Changing a nanobody against an Anaerofustis thioredoxin family protein

Starting nanobody (VHH): QVQLVESGGGLVQAGDSLRLSCAASGRTSSNYAMGWFRQALGKEREFVAVIIWSYDFTYYTDSVKGRFTISRDNAKNTVYLQMNSLKPEDTAVYYCARWRDADNLDLQGTDAIDYWGQGTQVTVSS

Target, a thioredoxin family protein from Anaerofustis (possibly one domain of it): MKEDLNIIILTTNWCPHCRKMERVLDNLGVKYKNYDIYKNSEITNKYPLLKLPTTYFLKGEEVVFLIKGTKEEKEVKSLIDKYFV

Modelled complex:
């Protein structure tokens, strides 16, 4: 179940909200891939940057939910548990 | 409050195209996402497509990628679903939907929707 979870976070270097959202993901103990959009500009063709940060939650290659900006740890956990027990 | 009104459903043959419209009326916030779900007989309502108003971000369920295109007309507060190369498996009631929280987009959860349209039937014969 959890092994189907792929998380992609789109960030930049000087982005306090990006660091906050990364901390949320770290605290939840989930693995994620961080893409700095200036170092990996082509990633935004597949996963557009909607806000700093933008976090995509995938089951396989399918996006099941996404978060624009930051959300509290409990809210993120609730959504993860809904789809990735 | 917001009202969503679908139109454009009907009976077509496999391979045909159909365009659904969803007109939004009432007071709207500046931050919203709209899209489509569908429900085939005996099945649960499933996500089809979403468009986020401010960024023209679109996303589709895998079974319709490359065949369906979601778009919008800001002047008319209308969202369209262009359905090409229709298959019998696309037969369903199609519902226009608006997500409650455009910043936390739960694409698969029907409990994430604050407004539904009445639904429009699409039937694709072989």
């Amino acid at each position: 179940m959890k092994e189907d979870l792929n998380i992609i976070i789109l960030t930049t270097n000087w982005c306090p909200h990006c660091r906050k959202m990364e901390r949320v993901l770290d605290n939840l103990g989930v693995k994620y891939k961080n893409y700095d959009i200036y170092k990996n500009s082509e990633i935004t063709n597949k996963y557009p940057l909607l806000k700093l940060p933008t976090t995509y939650f995938l089951k396989g290659e399918e996006v099941v939910f996404l978060i624009k900006g930051t959300k509290e740890e409990k809210e993120v956990k609730s959504l993860i548990d809904k789809y990735f027990v | 409050q917001v009202q969503l009104v679908e139109s454009g459903g009907g009976l077509v043959q496999a391979g045909d195209s159909l365009r659904l419209s969803c007109a939004a009326s009432g007071r709207t916030s500046s931050n919203y996402a709209m899209g489509w779900f569908r429900q085939a007989l005996g099945k649960e309502r499933e996500f089809v497509a979403v468009i986020i108003w401010s960024y023209d971000f679109t996303y589709y369920t895998d079974s319709v990628k490359g065949r369906f295109t979601i778009s919008r007309d800001n002047a008319k507060n209308t969202v369209y679903l262009q359905m090409n190369s229709l298959k019998p498996e696309d037969t369903a009631v199609y519902y226009c939907a608006r997500w409650r929280d455009a910043d936390n987009l739960d694409l698969q959860g029907t409990d994430a929707i604050d407004y539904w349209g009445q639904g429009t039937q699409v039937t694709v014969s072989s």

The starting design lays CDR3 along a target strand, with backbone hydrogen bonds to Val64, Leu66 and Lys68. The loop's aspartates pair with target Lys68, Lys71 and Lys82, while CDR2 rests on target Leu50, Tyr56, Val63 and Leu66. All structures and outcomes here are computed, and none has been confirmed by experiment.

Numbering is sequential along each chain, not by an antibody scheme. Each candidate changes the nanobody and is compared with the working design, the best so far.

1. What does p.Ile52Lys do in CDR2? Result: The candidate is predicted to bind more weakly and is set aside. Ile52 only grazes target Leu50 and Lys68. The new pose is uncertain, but a positive charge may be unwelcome between a leucine and another lysine.

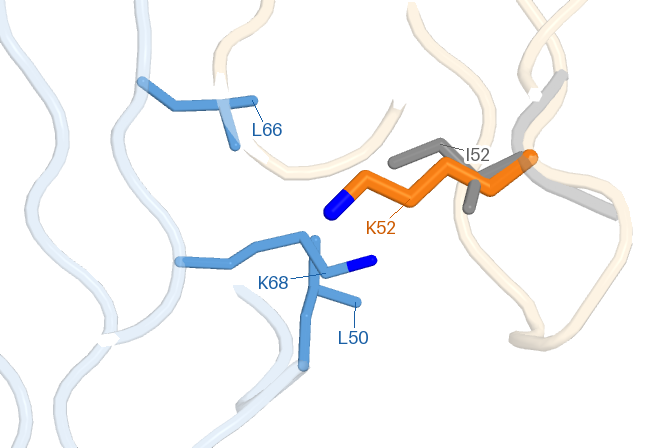
p.Ile52Lys on the earlier pose near target Leu50, Leu66 and Lys68, with the old side chain gray, the new one orange and target residues blue. Throughout, dashed lines are the polar contacts of just the one model drawn; the discussion ignores those that don't recur across predictions.

2. What follows from p.Leu105Val in CDR3? Result: Weaker binding is predicted, with no reliable pose, so leucine stays. Leu105 lies against target Leu66 and hydrogen-bonds to its backbone. Valine is also nonpolar, but may be too short to cover that neighbor.

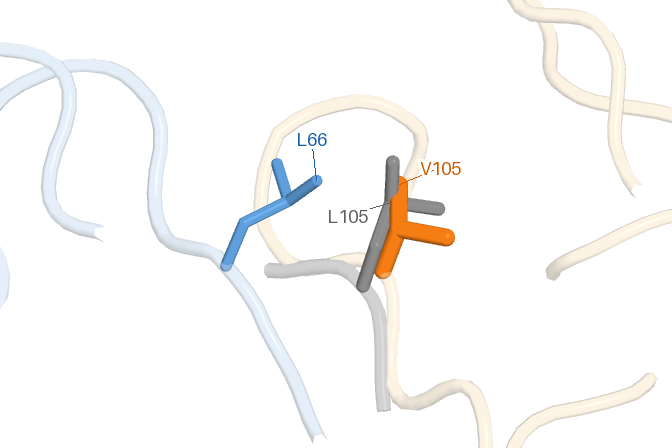
p.Leu105Val beside target Leu66.

3. How does p.Ala102Ser + p.Asp103Ala + p.Leu107Pro fare in CDR3? Result: It is predicted to bind more weakly and is dropped. Ala102 brushes target Lys68, Asp103 forms a salt bridge with it, and Leu107 bonds to the target Val64 backbone. Alanine lacks the charge and proline lacks a backbone NH. Either could matter, though the pose is uncertain.

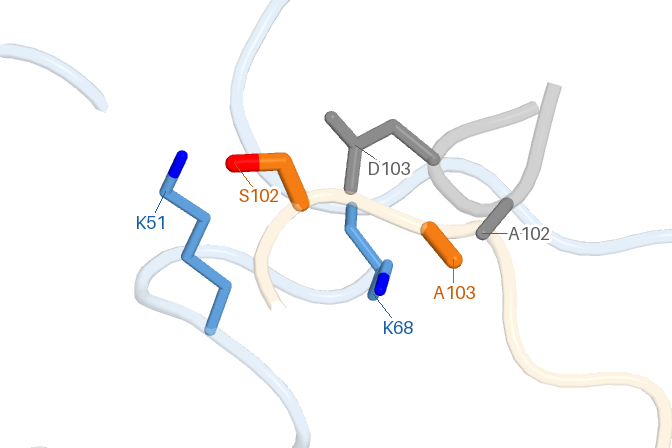
p.Asp103Ala and p.Ala102Ser near target Lys51 and Lys68.

4. What about p.Tyr59Arg + p.Asp103Gln + p.Gln108Trp, spanning both loops? Result: Predicted binding is much weaker, and the changes are discarded. They replace side chains that bond to the target's Val63 backbone, Lys68 and Glu62, respectively. Without a trustworthy pose, the loss cannot be assigned to any one.

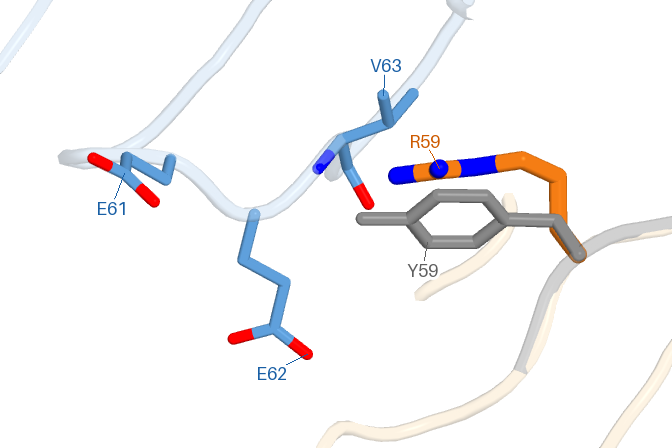
p.Tyr59Arg on the earlier pose near target Glu61, Glu62 and Val63.

5. What does p.Ile52Phe + p.Tyr59Asn do in CDR2? Result: The candidate is predicted to bind about as tightly, so the working design stands. Phe52 settles against target Leu50 and Leu66, and Asn59 preserves tyrosine's contacts with target Val63. The pose shifts and contacts appear elsewhere, including binder Tyr55 on target Pro48, without a net benefit.

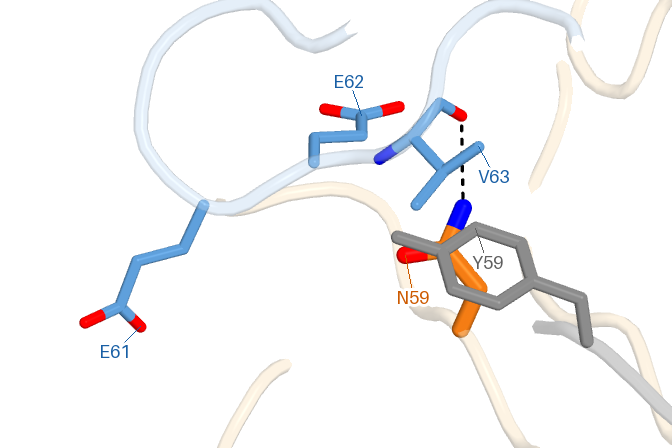
p.Tyr59Asn near target Glu61, Glu62 and Val63.

6. How does p.Leu107Tyr fare in CDR3? Result: It is predicted to bind much more weakly and is rejected. Leu107 rests on target Val63 while its backbone pairs with Val64. No dependable pose emerges, but a bulky ring might push the two backbones apart.

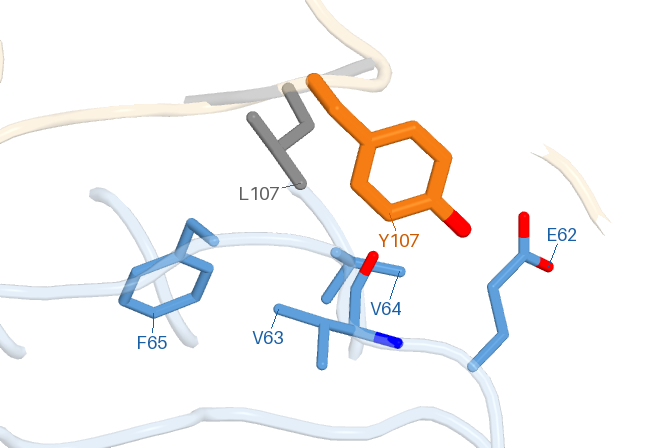
p.Leu107Tyr on the earlier pose beside target Glu62 through Phe65.

7. What follows from p.Leu105Lys + p.Leu107Asp in CDR3? Result: The prediction is weaker binding with an uncertain pose, and both leucines remain. They cover target Leu66 and Val63, nonpolar side chains that would probably offer a charged group little compensation for shedding water.

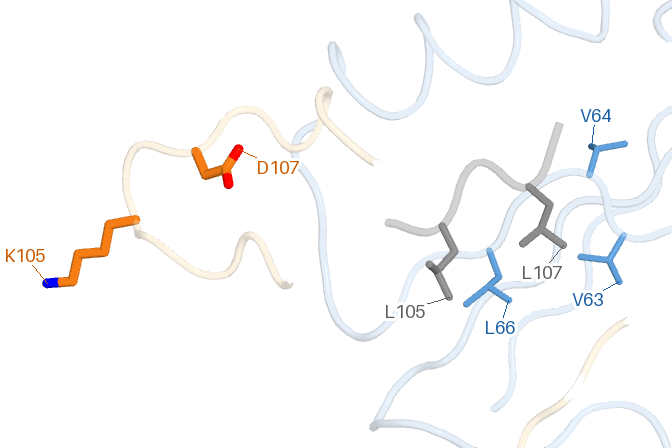
p.Leu107Asp and p.Leu105Lys on the earlier pose near target Val63, Val64 and Leu66.

8. What does p.Asp106Gln do in CDR3? Result: The candidate is predicted to bind much more tightly and becomes the working design. Asp106 forms a salt bridge with target Lys82, and touches and hydrogen-bonds to Tyr83. Gln106 hydrogen-bonds to both and also reaches target Phe65 and Leu79. A longer, neutral side chain seems to suit this largely hydrophobic meeting of strand and helix.

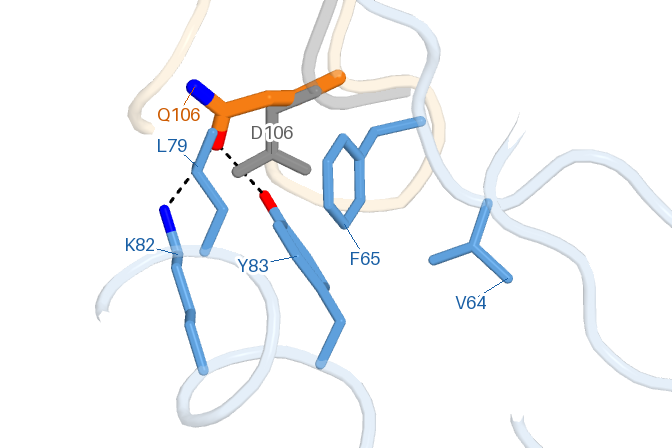
p.Asp106Gln among target Val64, Phe65, Leu79, Lys82 and Tyr83.

9. What about p.Phe57Tyr + p.Asp103Leu + p.Leu105Tyr, across CDR2 and CDR3? Result: Much weaker binding is predicted, so none is kept. Phe57 and Leu105 both contact target Leu66, and Asp103 pairs with target Lys68. Crowding or the missing charge could be responsible, but the pose is too uncertain to tell.

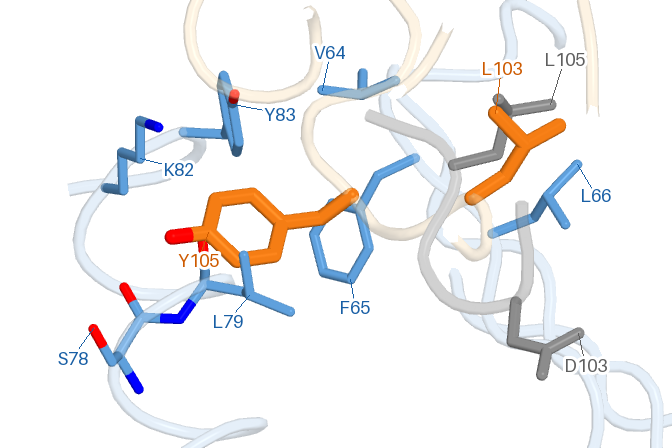
p.Asp103Leu and p.Leu105Tyr on the earlier pose, with target residues including Phe65, Leu66, Leu79 and Tyr83.

10. How does p.Asn104Trp + p.Gln108Arg fare in CDR3? Result: It is predicted to bind much more tightly, and both changes are carried forward. Where Asn104 merely skims the surface, Trp104 presses against target Phe65, Ile67, Lys71, Leu79 and Tyr83. Arg108 turns glutamine's hydrogen bond with target Glu62 into a salt bridge and adds a backbone bond to Val64, despite the like charge of nearby target Lys59. CDR2 also adjusts, with Tyr55 settling on target Lys68 and Tyr59 losing its hydrogen bond to target Val63. Hydrophobic burial and charge pairing may both contribute.

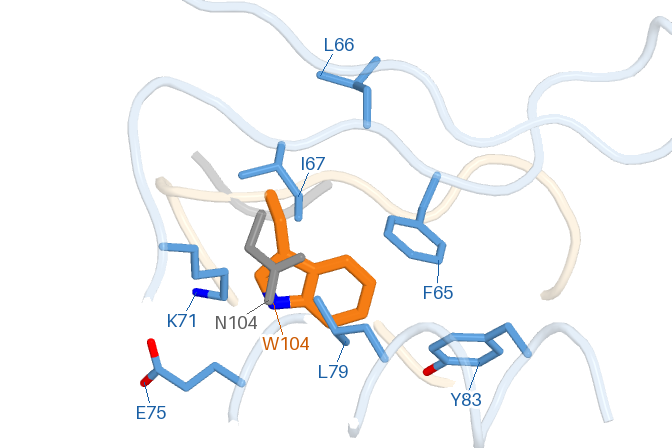
p.Asn104Trp among target Phe65, Ile67, Lys71, Leu79 and Tyr83.

11. What follows from p.Tyr55Phe + p.Tyr59Lys + p.Leu107Val, across both loops? Result: Binding is predicted to be much weaker, and the working design stays. Phenylalanine cannot make Tyr55's hydrogen bond to target Lys68, lysine replaces a ring resting on target Pro48, and valine shortens the side chain over target Val63. With no reliable pose, their shares are unknown.

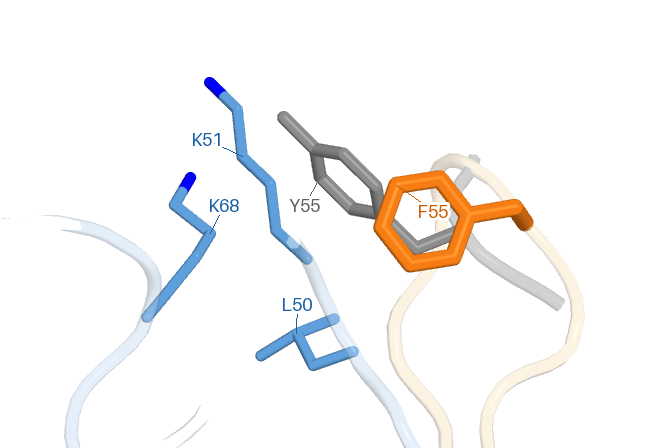
p.Tyr55Phe on the earlier pose near target Leu50, Lys51 and Lys68.

12. What does p.Leu105Val + p.Asp111His do in CDR3? Result: The pair is predicted to bind much more weakly and is dropped. Leu105 covers target Leu66, and Asp111 touches target Tyr83. The new pose is doubtful. Valine alone was unfavorable in candidate 2, so it is a likely contributor, while histidine's part is unresolved.

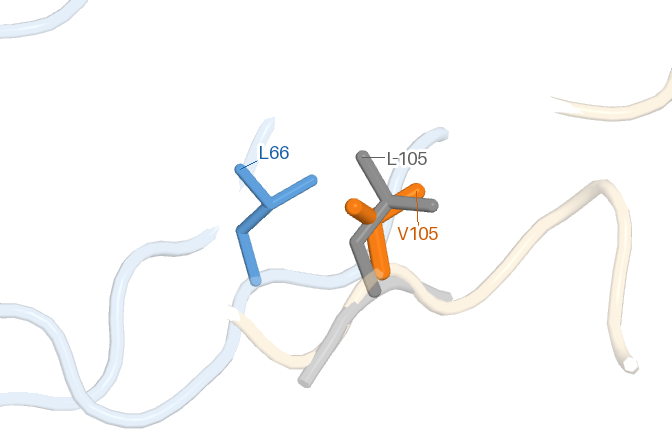
p.Leu105Val beside target Leu66.

13. What about p.Tyr55Trp + p.Phe57His + p.Asp103Glu, across both loops? Result: Predicted binding weakens greatly, and all are discarded. Trp55 gives up tyrosine's hold on target Leu50 and Lys68. His57 only brushes target Pro48, where phenylalanine covers Pro48 through Leu50. Glu103 keeps the backbone bond to target Lys68 but loses aspartate's salt bridge, now with Lys71. Binder Ile52 also leaves target Leu50, suggesting that CDR2 loosens broadly.

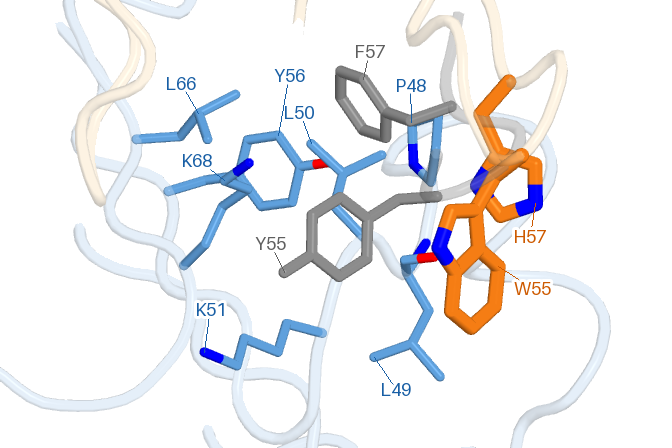
p.Phe57His and p.Tyr55Trp near target Pro48, Leu49, Leu50 and Lys68.

14. How does p.Ser54Arg + p.Ala102Asp + p.Gln106Leu fare, across both loops? Result: The candidate is predicted to bind more tightly and becomes the working design. Neither serine nor arginine at 54 makes a lasting contact, and Asp102 retains alanine's backbone bond to target Lys68. Gln106 by now rests only on target Tyr83, whereas Leu106 also meets Val64. That nonpolar contact may help, as may an acid near target lysines, but no change is tested alone.

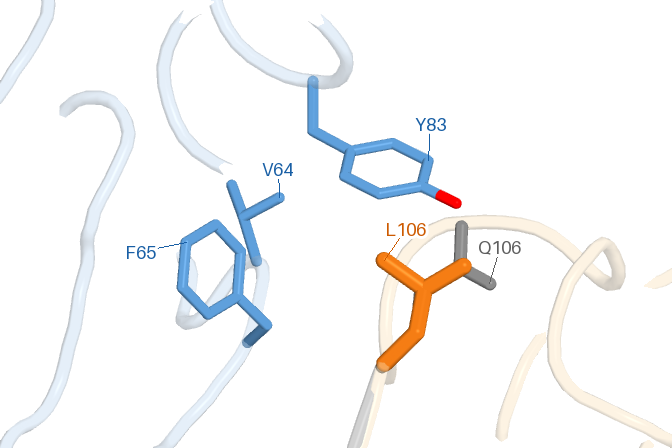
p.Gln106Leu beside target Val64, Phe65 and Tyr83.

15. What follows from p.Trp104Phe + p.Thr110Val + p.Asp111Glu in CDR3? Result: Much weaker binding is predicted, so the working design remains. Phe104 keeps target Phe65 and Leu79 but loses Ile67, Lys71 and Tyr83. Position 110 has no stable contact either way, and 111 stays marginal. Binder Tyr55 and Phe57 lose contacts too. The smaller ring is a plausible cause, though unproven.

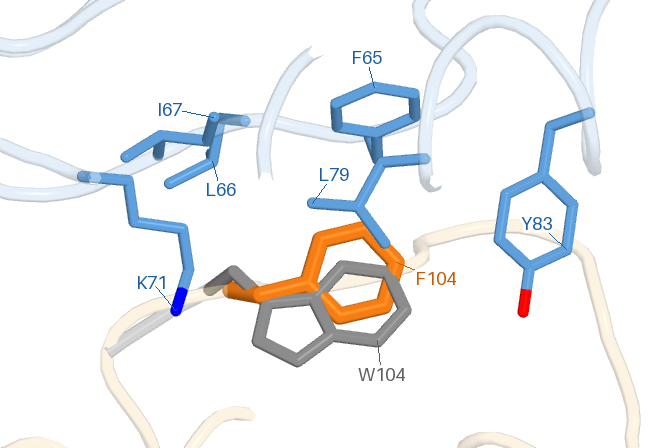
p.Trp104Phe among target Phe65, Ile67, Lys71, Leu79 and Tyr83.

16. What does p.Tyr55Trp do alone in CDR2? Result: It is predicted to bind much more weakly and is set aside. Tyr55 nestles against target Leu50 and Lys68, while Trp55 finds no lasting contact. The larger ring probably fits poorly here, which could also explain part of candidate 13's outcome.

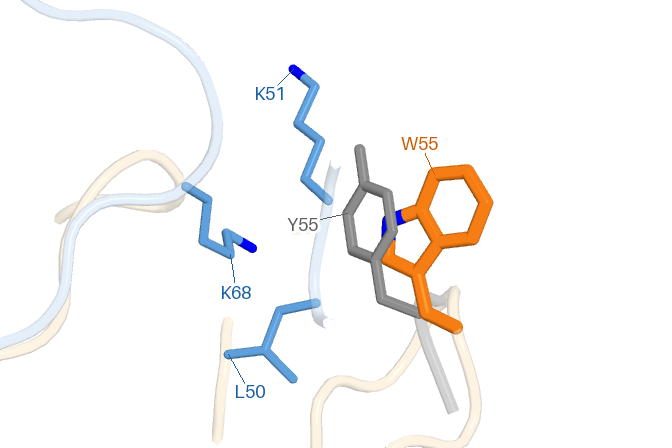
p.Tyr55Trp near target Leu50, Lys51 and Lys68.

The best design overall is candidate 14, carrying p.Ser54Arg + p.Ala102Asp + p.Asn104Trp + p.Asp106Leu + p.Gln108Arg relative to the start. It is predicted to bind much more tightly than the starting design, with a confidently modelled interface.

Final sequence: QVQLVESGGGLVQAGDSLRLSCAASGRTSSNYAMGWFRQALGKEREFVAVIIWRYDFTYYTDSVKGRFTISRDNAKNTVYLQMNSLKPEDTAVYYCARWRDDDWLLLRGTDAIDYWGQGTQVTVSS

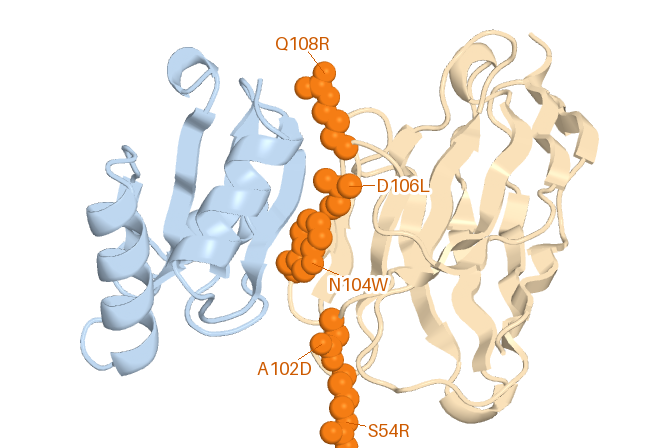
The final complex, with the target pale blue, the nanobody pale orange and side chains differing from the start as orange spheres.

For this target, the predictions favor a CDR3 whose backbone pairs with target Val64, Leu66 and Lys68, with binder Leu105 and Leu107 covering target Leu66 and Val63. They favor tryptophan at binder 104, against the hydrophobic patch of target Phe65, Ile67, Leu79 and Tyr83, and a neutral glutamine or leucine at 106. At the flanks, binder Asp103 and Arg108 complement target Lys71 and Glu62. In CDR2, Tyr55 and Phe57 cover the target loop around Leu50, while 52 and 59 tolerate phenylalanine and asparagine together.

The predictions argue against lysine at binder 52, tryptophan at 55, valine at 105, tyrosine at 107 and the original aspartate at 106. On evidence from combined changes only, they also discourage charging the leucines at 105 and 107, shrinking Trp104, and replacing Phe57 or Asp103.